# Nanobody substitutions against a *Marinomonas* alpha-beta barrel protein

The target was a stress responsive alpha-beta barrel domain-containing protein from *Marinomonas mediterranea*, or possibly one domain of it. The site spanned a helix, the following strand and a nearby loop. All structures and binding effects described here were computed, not measured.

Target sequence: MLQHYVVLKYQPETPESHINEFIARMRTLEKEIEHVKYLEIGRDELKEGRSWDLILIMKFESLDSLRAYQEHPKHQDIMRFNGVYVDNIAAIDYTI

Starting nanobody sequence: EVQLVESGGGLVQAGGSLRLSCVASGITVETSNIAWYRQPPGNERDWVATIFDDIIRYADSVKGRFTVSRDNAKNTLYLQMNSLEPEDTATYYCWDLWDRIWGQGTLVTVSS

Modelled complex:
Amino acid sequence: MLQHYVVLKYQPETPESHINEFIARMRTLEKEIEHVKYLEIGRDELKEGRSWDLILIMKFESLDSLRAYQEHPKHQDIMRFNGVYVDNIAAIDYTI
Amino acid sequence: EVQLVESGGGLVQAGGSLRLSCVASGITVETSNIAWYRQPPGNERDWVATIFDDIIRYADSVKGRFTVSRDNAKNTLYLQMNSLEPEDTATYYCWDLWDRIWGQGTLVTVSS
């Protein structure tokens, strides 16, 4: 299994309604793309200087499955919807 | 190698205008998520504007005064700054989100 972690920091004026809609779209995407074997979404609660805003925790069967997910038109649409609000992004990937 | 080079900064009187350029290499500005940030003297970097695909967002403090545009043939992003105020004094940076690359910055000083 490939573990896929993405952390996001949003621009300071990002509406809560945008973040909630992004989460809803990701839940729909999980149901529609068979390559997604696990999706967890977390909102940061501590709000400290080193804190980011949101985490995606995902599992895929392989690197090829992750790439198929990333190239999927529905994923690309969500990334365009979300991306203009994003201040910073980081990721880590490893195999279990 | 991805590089972002800002230019067009300088000294301008309050109420004046300035156009900043951000020339990119190693990426294509047409399809990239690129933002303008500014760092006032002695302060943290503040978000100014982002362009991604055909969507542009502005910070509330600059809406109606600043305009982002791009020239895809020159692989260049522009920041047109109008009705400048002393509070706009800062070093202005481009930020490439996906590659996590900053430019070197260009200083804008707005005098009264």
């Amino acid at each position: 299994m490939l573990q896929h972690y993405v952390v996001l920091k949003y621009q300071p004026e990002t509406p809560e309604s945008h973040i909630n809609e992004f989460i809803a779209r990701m839940r729909t995407l999980e149901k529609e793309i068979e390559h997604v074997k696990y999706l967890e979404i977390g909102r940061d609660e501590l709000k400290e200087g080193r804190s980011w805003d949101l985490i995606l925790i995902m599992k895929f069967e392989s690197l090829d499955s992750l790439r198929a997910y990333q190239e999927h038109p529905k994923h690309q649409d969500i990334m365009r919807f979300n991306g203009v609000y994003v201040d910073n992004i980081a990721a880590i990937d490893y195999t279990i | 190698e991805v590089q972002l080079v800002e230019s067009g900064g300088g000294l301008v009187q309050a109420g004046g205008s300035l156009r900043l350029s951000c020339v990119a290499s190693g990426i294509t500005v047409e399809t990239s998520n690129i933002a303008w940030y500014r760092q006032p003297p002695g302060n943290e970097r503040d978000w100014v504007a982002t362009i991604f695909d055909d969507i542009i967002r502005y910070a509330d403090s600059v809406k109606g005064r600043f305009t982002v545009s791009r020239d895809n043939a020159k692989n260049t992003l522009y920041l047109q700054m109008n009705s400048l105020e002393p509070e706009d004094t800062a070093t202005y940076y481009c930020w490439d989100l996906w590659d996590r690359i900053w430019g070197q910055g260009t200083l804008v000083t707005v005098s009264s």

Numbering was sequential along each chain, without an antibody scheme. Initially, the binder's CDR2 covered target helix residues R80, G83 and V84, while CDR3 reached strand residues D87 to I89. Binder T50 and R57 hydrogen-bonded to target loop residue Q11. Each variant was built on and compared with the template, the best design up to that point. Substitution positions always refer to the binder.

## CDR3 at the strand and CDR2 at the helix

The first substitution, R to Q at position 100, tended to improve predicted binding. Glutamine kept arginine's hydrogen bond to target N88 but lost the one to the I89 backbone, and binder Y37 stopped packing against target D87. These losses did not explain the gain. The variant became the template.

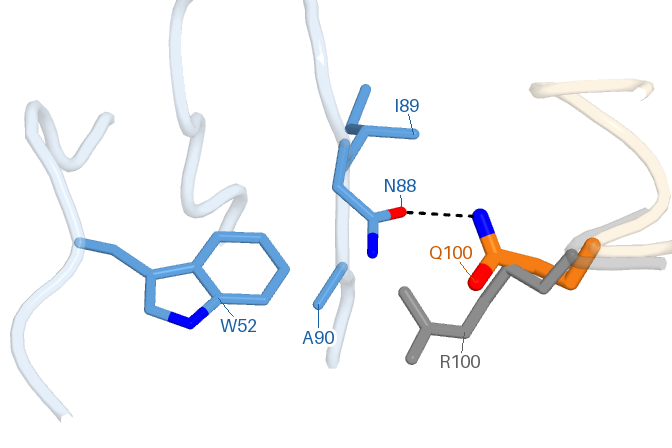
R to Q at position 100 near target N88 and I89, with the old side chain gray, the new one orange and target residues blue. Dashes in these pictures mark polar contacts in a single prediction; only those that persist from model to model count as bonds in the text.

For I to L at position 55 with R to T at 57, the computed call was worse. Both positions still touched target V84. Threonine kept the contacts with Q11 and Y85 and added a hydrogen bond to the V84 backbone, so the decline had no evident cause.

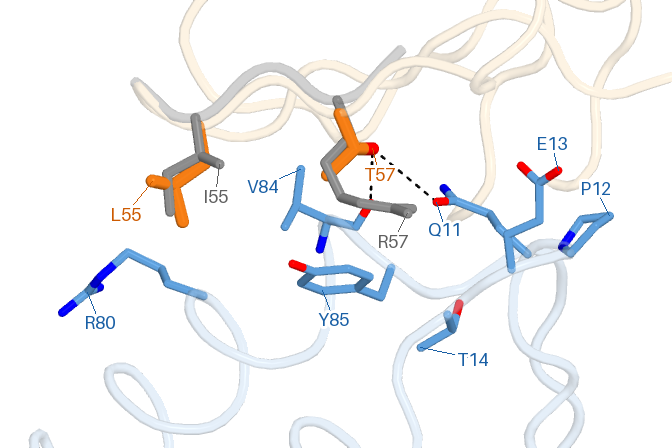
I to L at 55 and R to T at 57, near target Q11, V84 and Y85.

Carrying I to E at position 55 and Q to R at 100, the binder formed a weaker predicted interaction than the template. Arginine again bonded to the target I89 backbone. Glutamate still touched target V84, where a charge may have been poorly accommodated, but restoring arginine could also account for the decline.

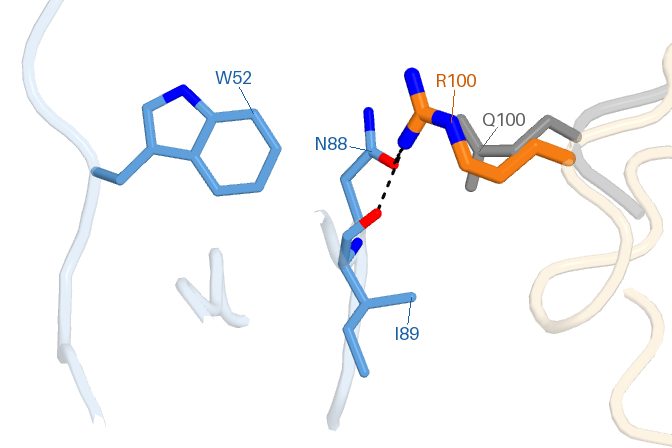
Q to R at 100, near target N88 and I89.

With F to Y at position 52 and I to Q at 55, predicted engagement intensified. Tyrosine preserved the ring's contacts with target R80, G83 and V84. Glutamine stayed against V84 and hydrogen-bonded to the R80 backbone, which isoleucine's side chain cannot do. Binder Y37 also gained a bond to the target D87 backbone. Both substitutions were carried forward.

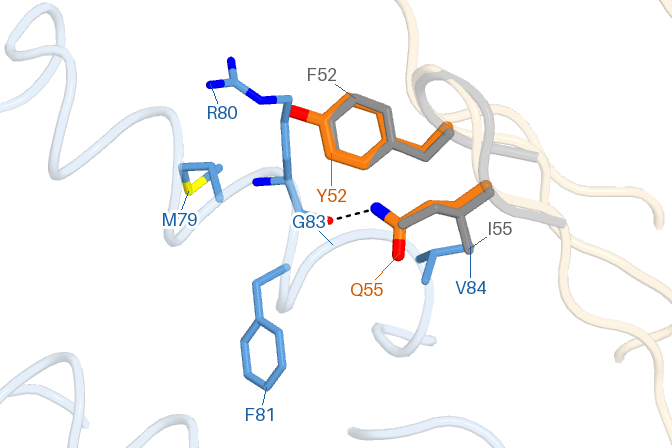
F to Y at 52 and I to Q at 55, near target R80, G83 and V84.

After Q to S at position 55 and L to F at 97, predicted binding worsened sharply. The variant could not be placed reliably on the target. Serine may have been too short to replace glutamine at target R80 and V84, or phenylalanine may have fitted poorly where leucine had met V86, N88 and I89.

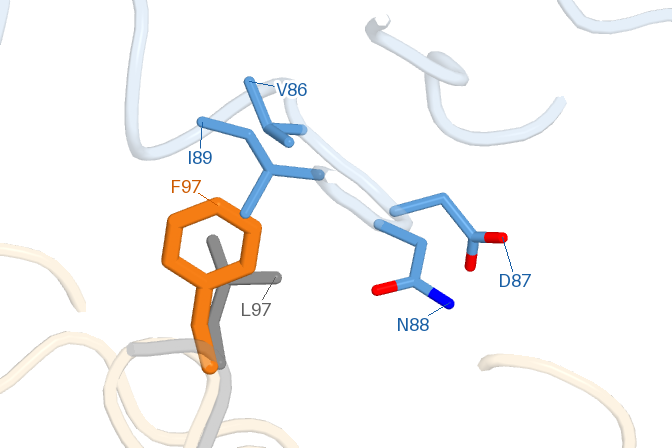
L to F at 97, overlaid on the earlier pose near target V86, N88 and I89.

Judged against the template, a variant with N to V at position 33, Y to F at 52, Q to E at 55 and Q to R at 100 had a much looser predicted hold. Hydrogen bonds from position 33 to the target G83 backbone and from 55 to the R80 backbone disappeared. The ring at 52 left G83 and V84 for M79, while position 100 kept its contacts. The helix losses were a plausible cause.

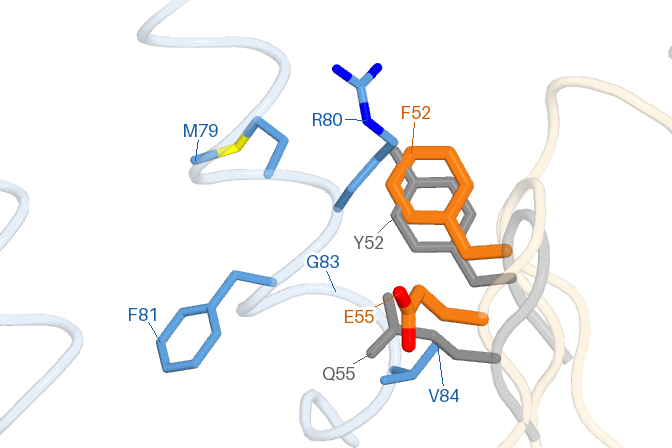
Y to F at 52 and Q to E at 55, near target M79, R80 and V84.

## CDR1 and its neighbors along the helix

The combination of N to V at position 33, W to K at 95, L to F at 97 and W to M at 98 tended to improve predicted binding. Valine traded a hydrogen bond for packing against target R80 and G83. Phenylalanine lay against G83, V86 and I89, and methionine reached Q76, M79 and R80, where tryptophan had made no lasting contact. Position 95 only grazed the strand, before and after.

Broader nonpolar coverage of the helix may have outweighed lost contacts, including binder D53's with target R80. All four were carried forward, although V33 and F97 had each appeared in a poorer variant.

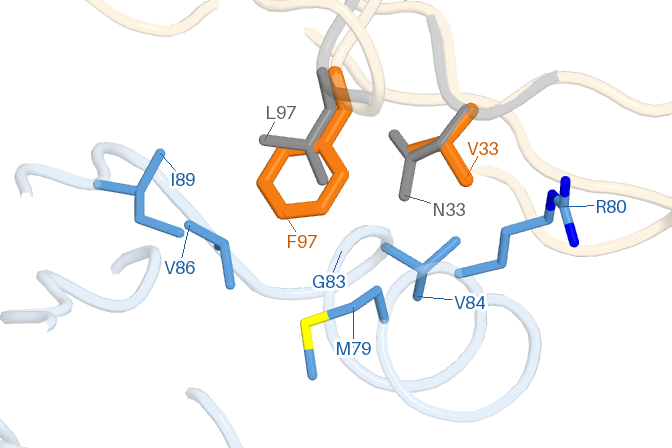
N to V at 33 and L to F at 97 near target R80, G83 and V86, with the old binder overlaid on the new pose.

For T to R at position 31, V to Q at 33, T to V at 50 and K to V at 95, the computed call was far worse. No dependable pose emerged. Positions 31 and 95 had been marginal contacts, so the likelier causes were disturbed packing at 33 or removal of the hydroxyl linking binder T50 to target Q11.

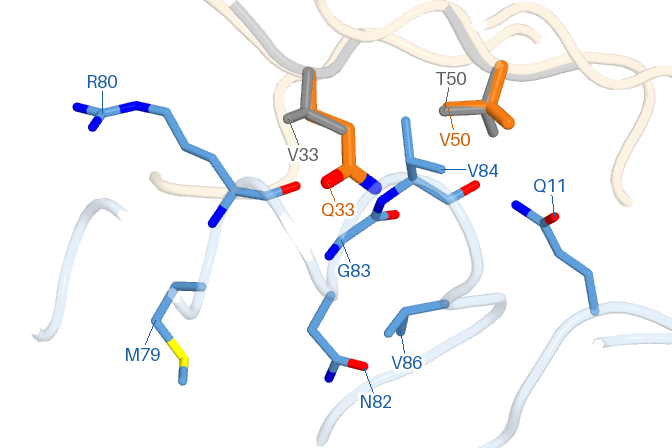
V to Q at 33 and T to V at 50, overlaid on the earlier pose near target Q11, G83 and V84.

Carrying V to F at position 33 and Y to A at 52, the binder formed a much weaker predicted interaction. Phenylalanine added contact with target M79, but alanine lost R80. Binder F97 left target G83 and binder M98 left target Q76. A salt bridge from binder D53 to target R80 evidently did not compensate.

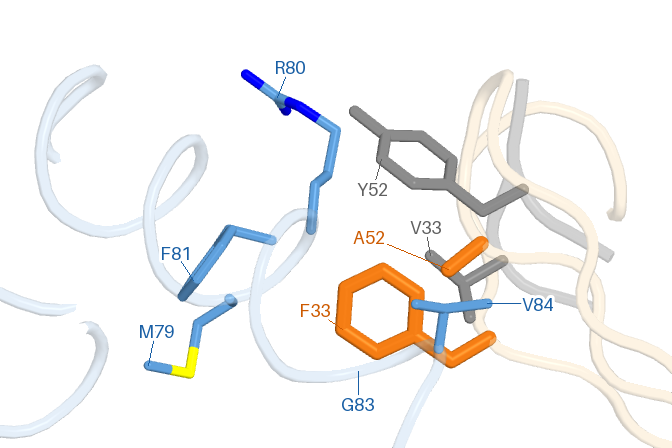
V to F at 33 and Y to A at 52, near target M79, R80 and V84.

With V to F at position 33 alone, predicted engagement faded. The ring met target G83 and V86 instead of R80 and G83, and the pose shifted, taking binder Y52 and Q55 off target V84. Glycine has no side chain and lets a partner approach closely, so the bulky ring may have displaced the binder.

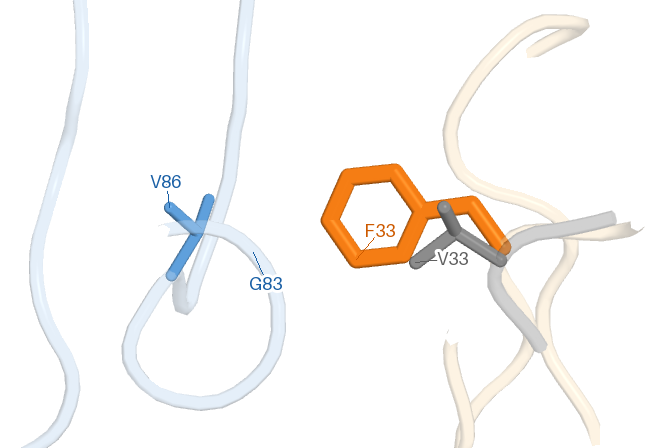
V to F at 33 near target G83 and V86, with the old binder overlaid on the new pose.

After V to P at position 33 and I to G at 51, predicted binding worsened greatly. Proline retained contact with target R80 and G83, and position 51 remained outside the interface, although binder Q55 left target V84. Proline restricts the backbone and glycine loosens it, so altered loop shapes may have been responsible.

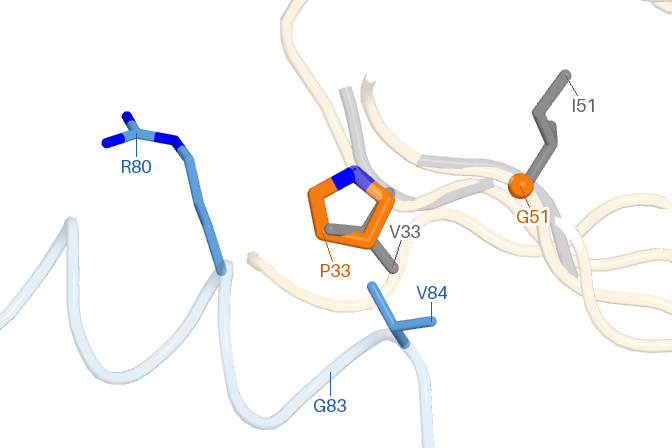
V to P at 33 and I to G at 51, near target R80, G83 and V84.

The modelled hold of the variant with Y to W at position 52 and F to H at 97 was far looser. Its placement was uncertain. Tryptophan may have crowded target R80 and V84, or polar histidine may have suited V86 and I89 less well than phenylalanine.

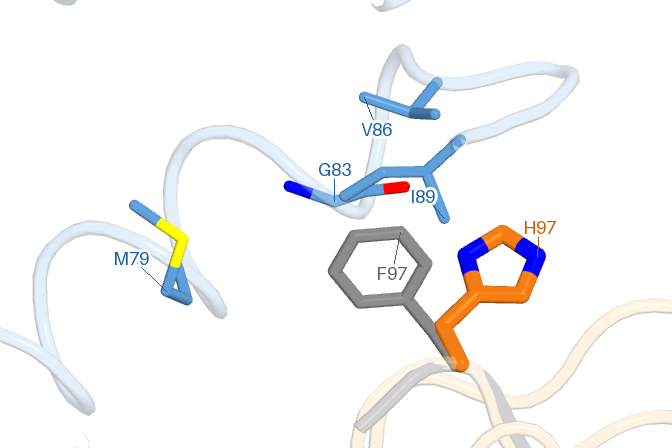
F to H at 97, overlaid on the earlier pose near target G83, V86 and I89.

## Positions in and around the contact surface

Together, I to L at position 34 and D to S at 99 tended to improve predicted binding. Neither position touched the target consistently, before or after, so contacts offered no explanation. An indirect effect on the neighboring contact residues was possible. Both were carried forward.

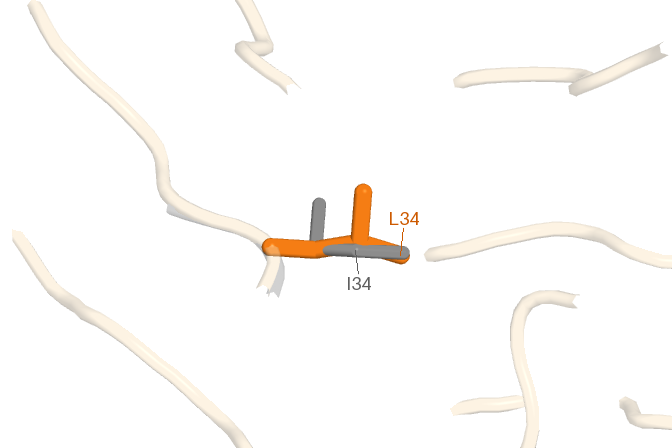
I to L at 34, with no target residue close enough to be drawn.

For T to M at position 50, the computed call was far worse. Methionine still touched target V84 but lost the hydrogen bond to Q11, and binder W47 lost contact with target P12. This isolated substitution suggested that a small polar residue helped anchor the target loop.

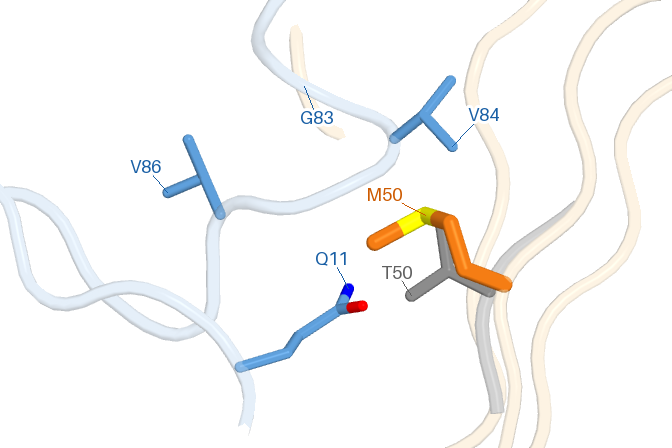
T to M at 50, near target Q11 and V84.

Carrying Q to W at position 55 and M to T at 98, the binder formed a far weaker predicted interaction. The model found no convincing arrangement. Tryptophan may have been too large beside target V84, or threonine too short to span Q76, M79 and R80 as methionine had.

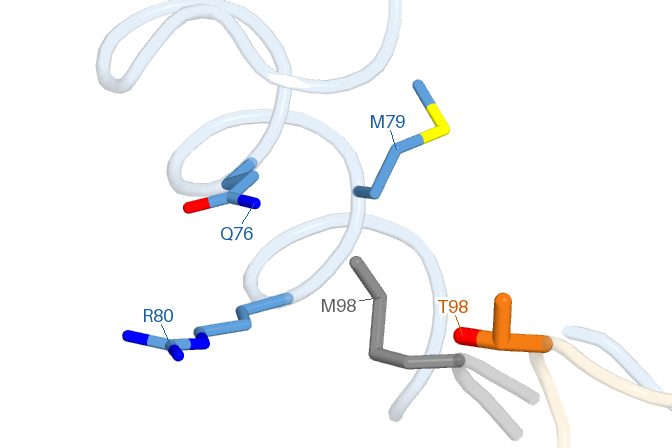
M to T at 98, overlaid on the earlier pose near target Q76, M79 and R80.

With V to Y at position 33 and F to L at 97, predicted engagement faded markedly. Tyrosine hydrogen-bonded to the target M79 backbone but lost R80, while leucine gave up M79 and G83 for the strand. The pose shifted and binder Y52 left target V84, echoing the earlier aromatic substitution at 33 alone.

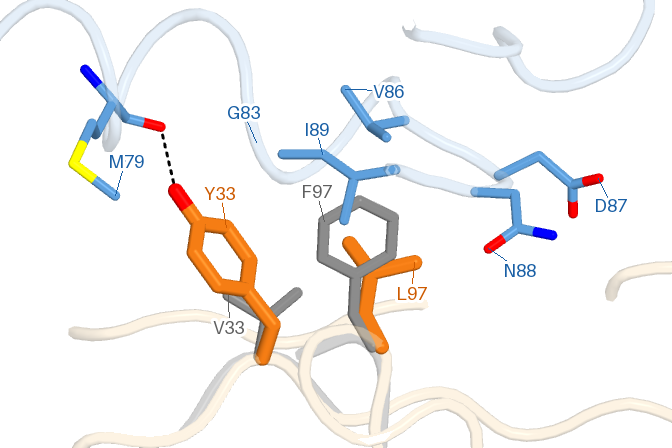
V to Y at 33 and F to L at 97 near target M79, G83 and I89, with the old binder overlaid on the new pose.

## What the predictions favored

The best design was the template carrying L34 and S99. Its predicted binding far surpassed the starting design's, and its interface was modelled with confidence.

Final sequence: EVQLVESGGGLVQAGGSLRLSCVASGITVETSVLAWYRQPPGNERDWVATIYDDQIRYADSVKGRFTVSRDNAKNTLYLQMNSLEPEDTATYYCKDFMSQIWGQGTLVTVSS

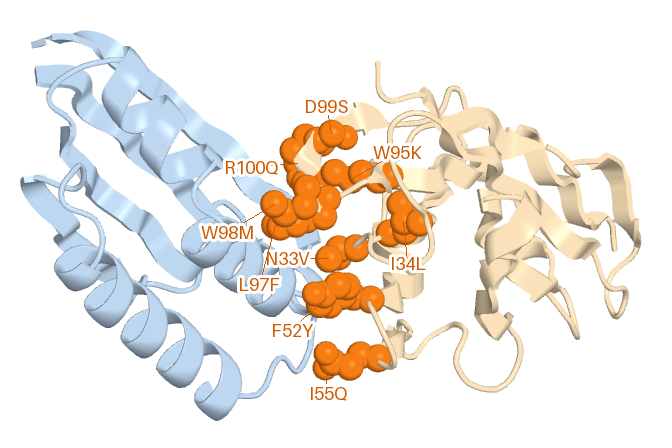
The final complex, with the target pale blue, the binder pale orange and side chains that differ from the start as orange spheres.

The predictions favored close coverage of the target helix from Q76 to V84. Binder position 33 suited a compact valine, 52 a tyrosine, 55 a neutral glutamine, 97 a phenylalanine and 98 a flexible methionine. The last four preferences rested on combined substitutions and were less certain. At the edges, the predictions favored the small hydroxyl side chain of binder T50 at target Q11, with binder R57 alongside, and glutamine over arginine at 100 beside the strand.

They argued against aromatic bulk at 33, replacing the hydroxyl at 50 with a nonpolar side chain and, more tentatively, glutamate at 55. Added hydrogen bonds did not reliably improve predicted binding, particularly when packing against target V84 was lost.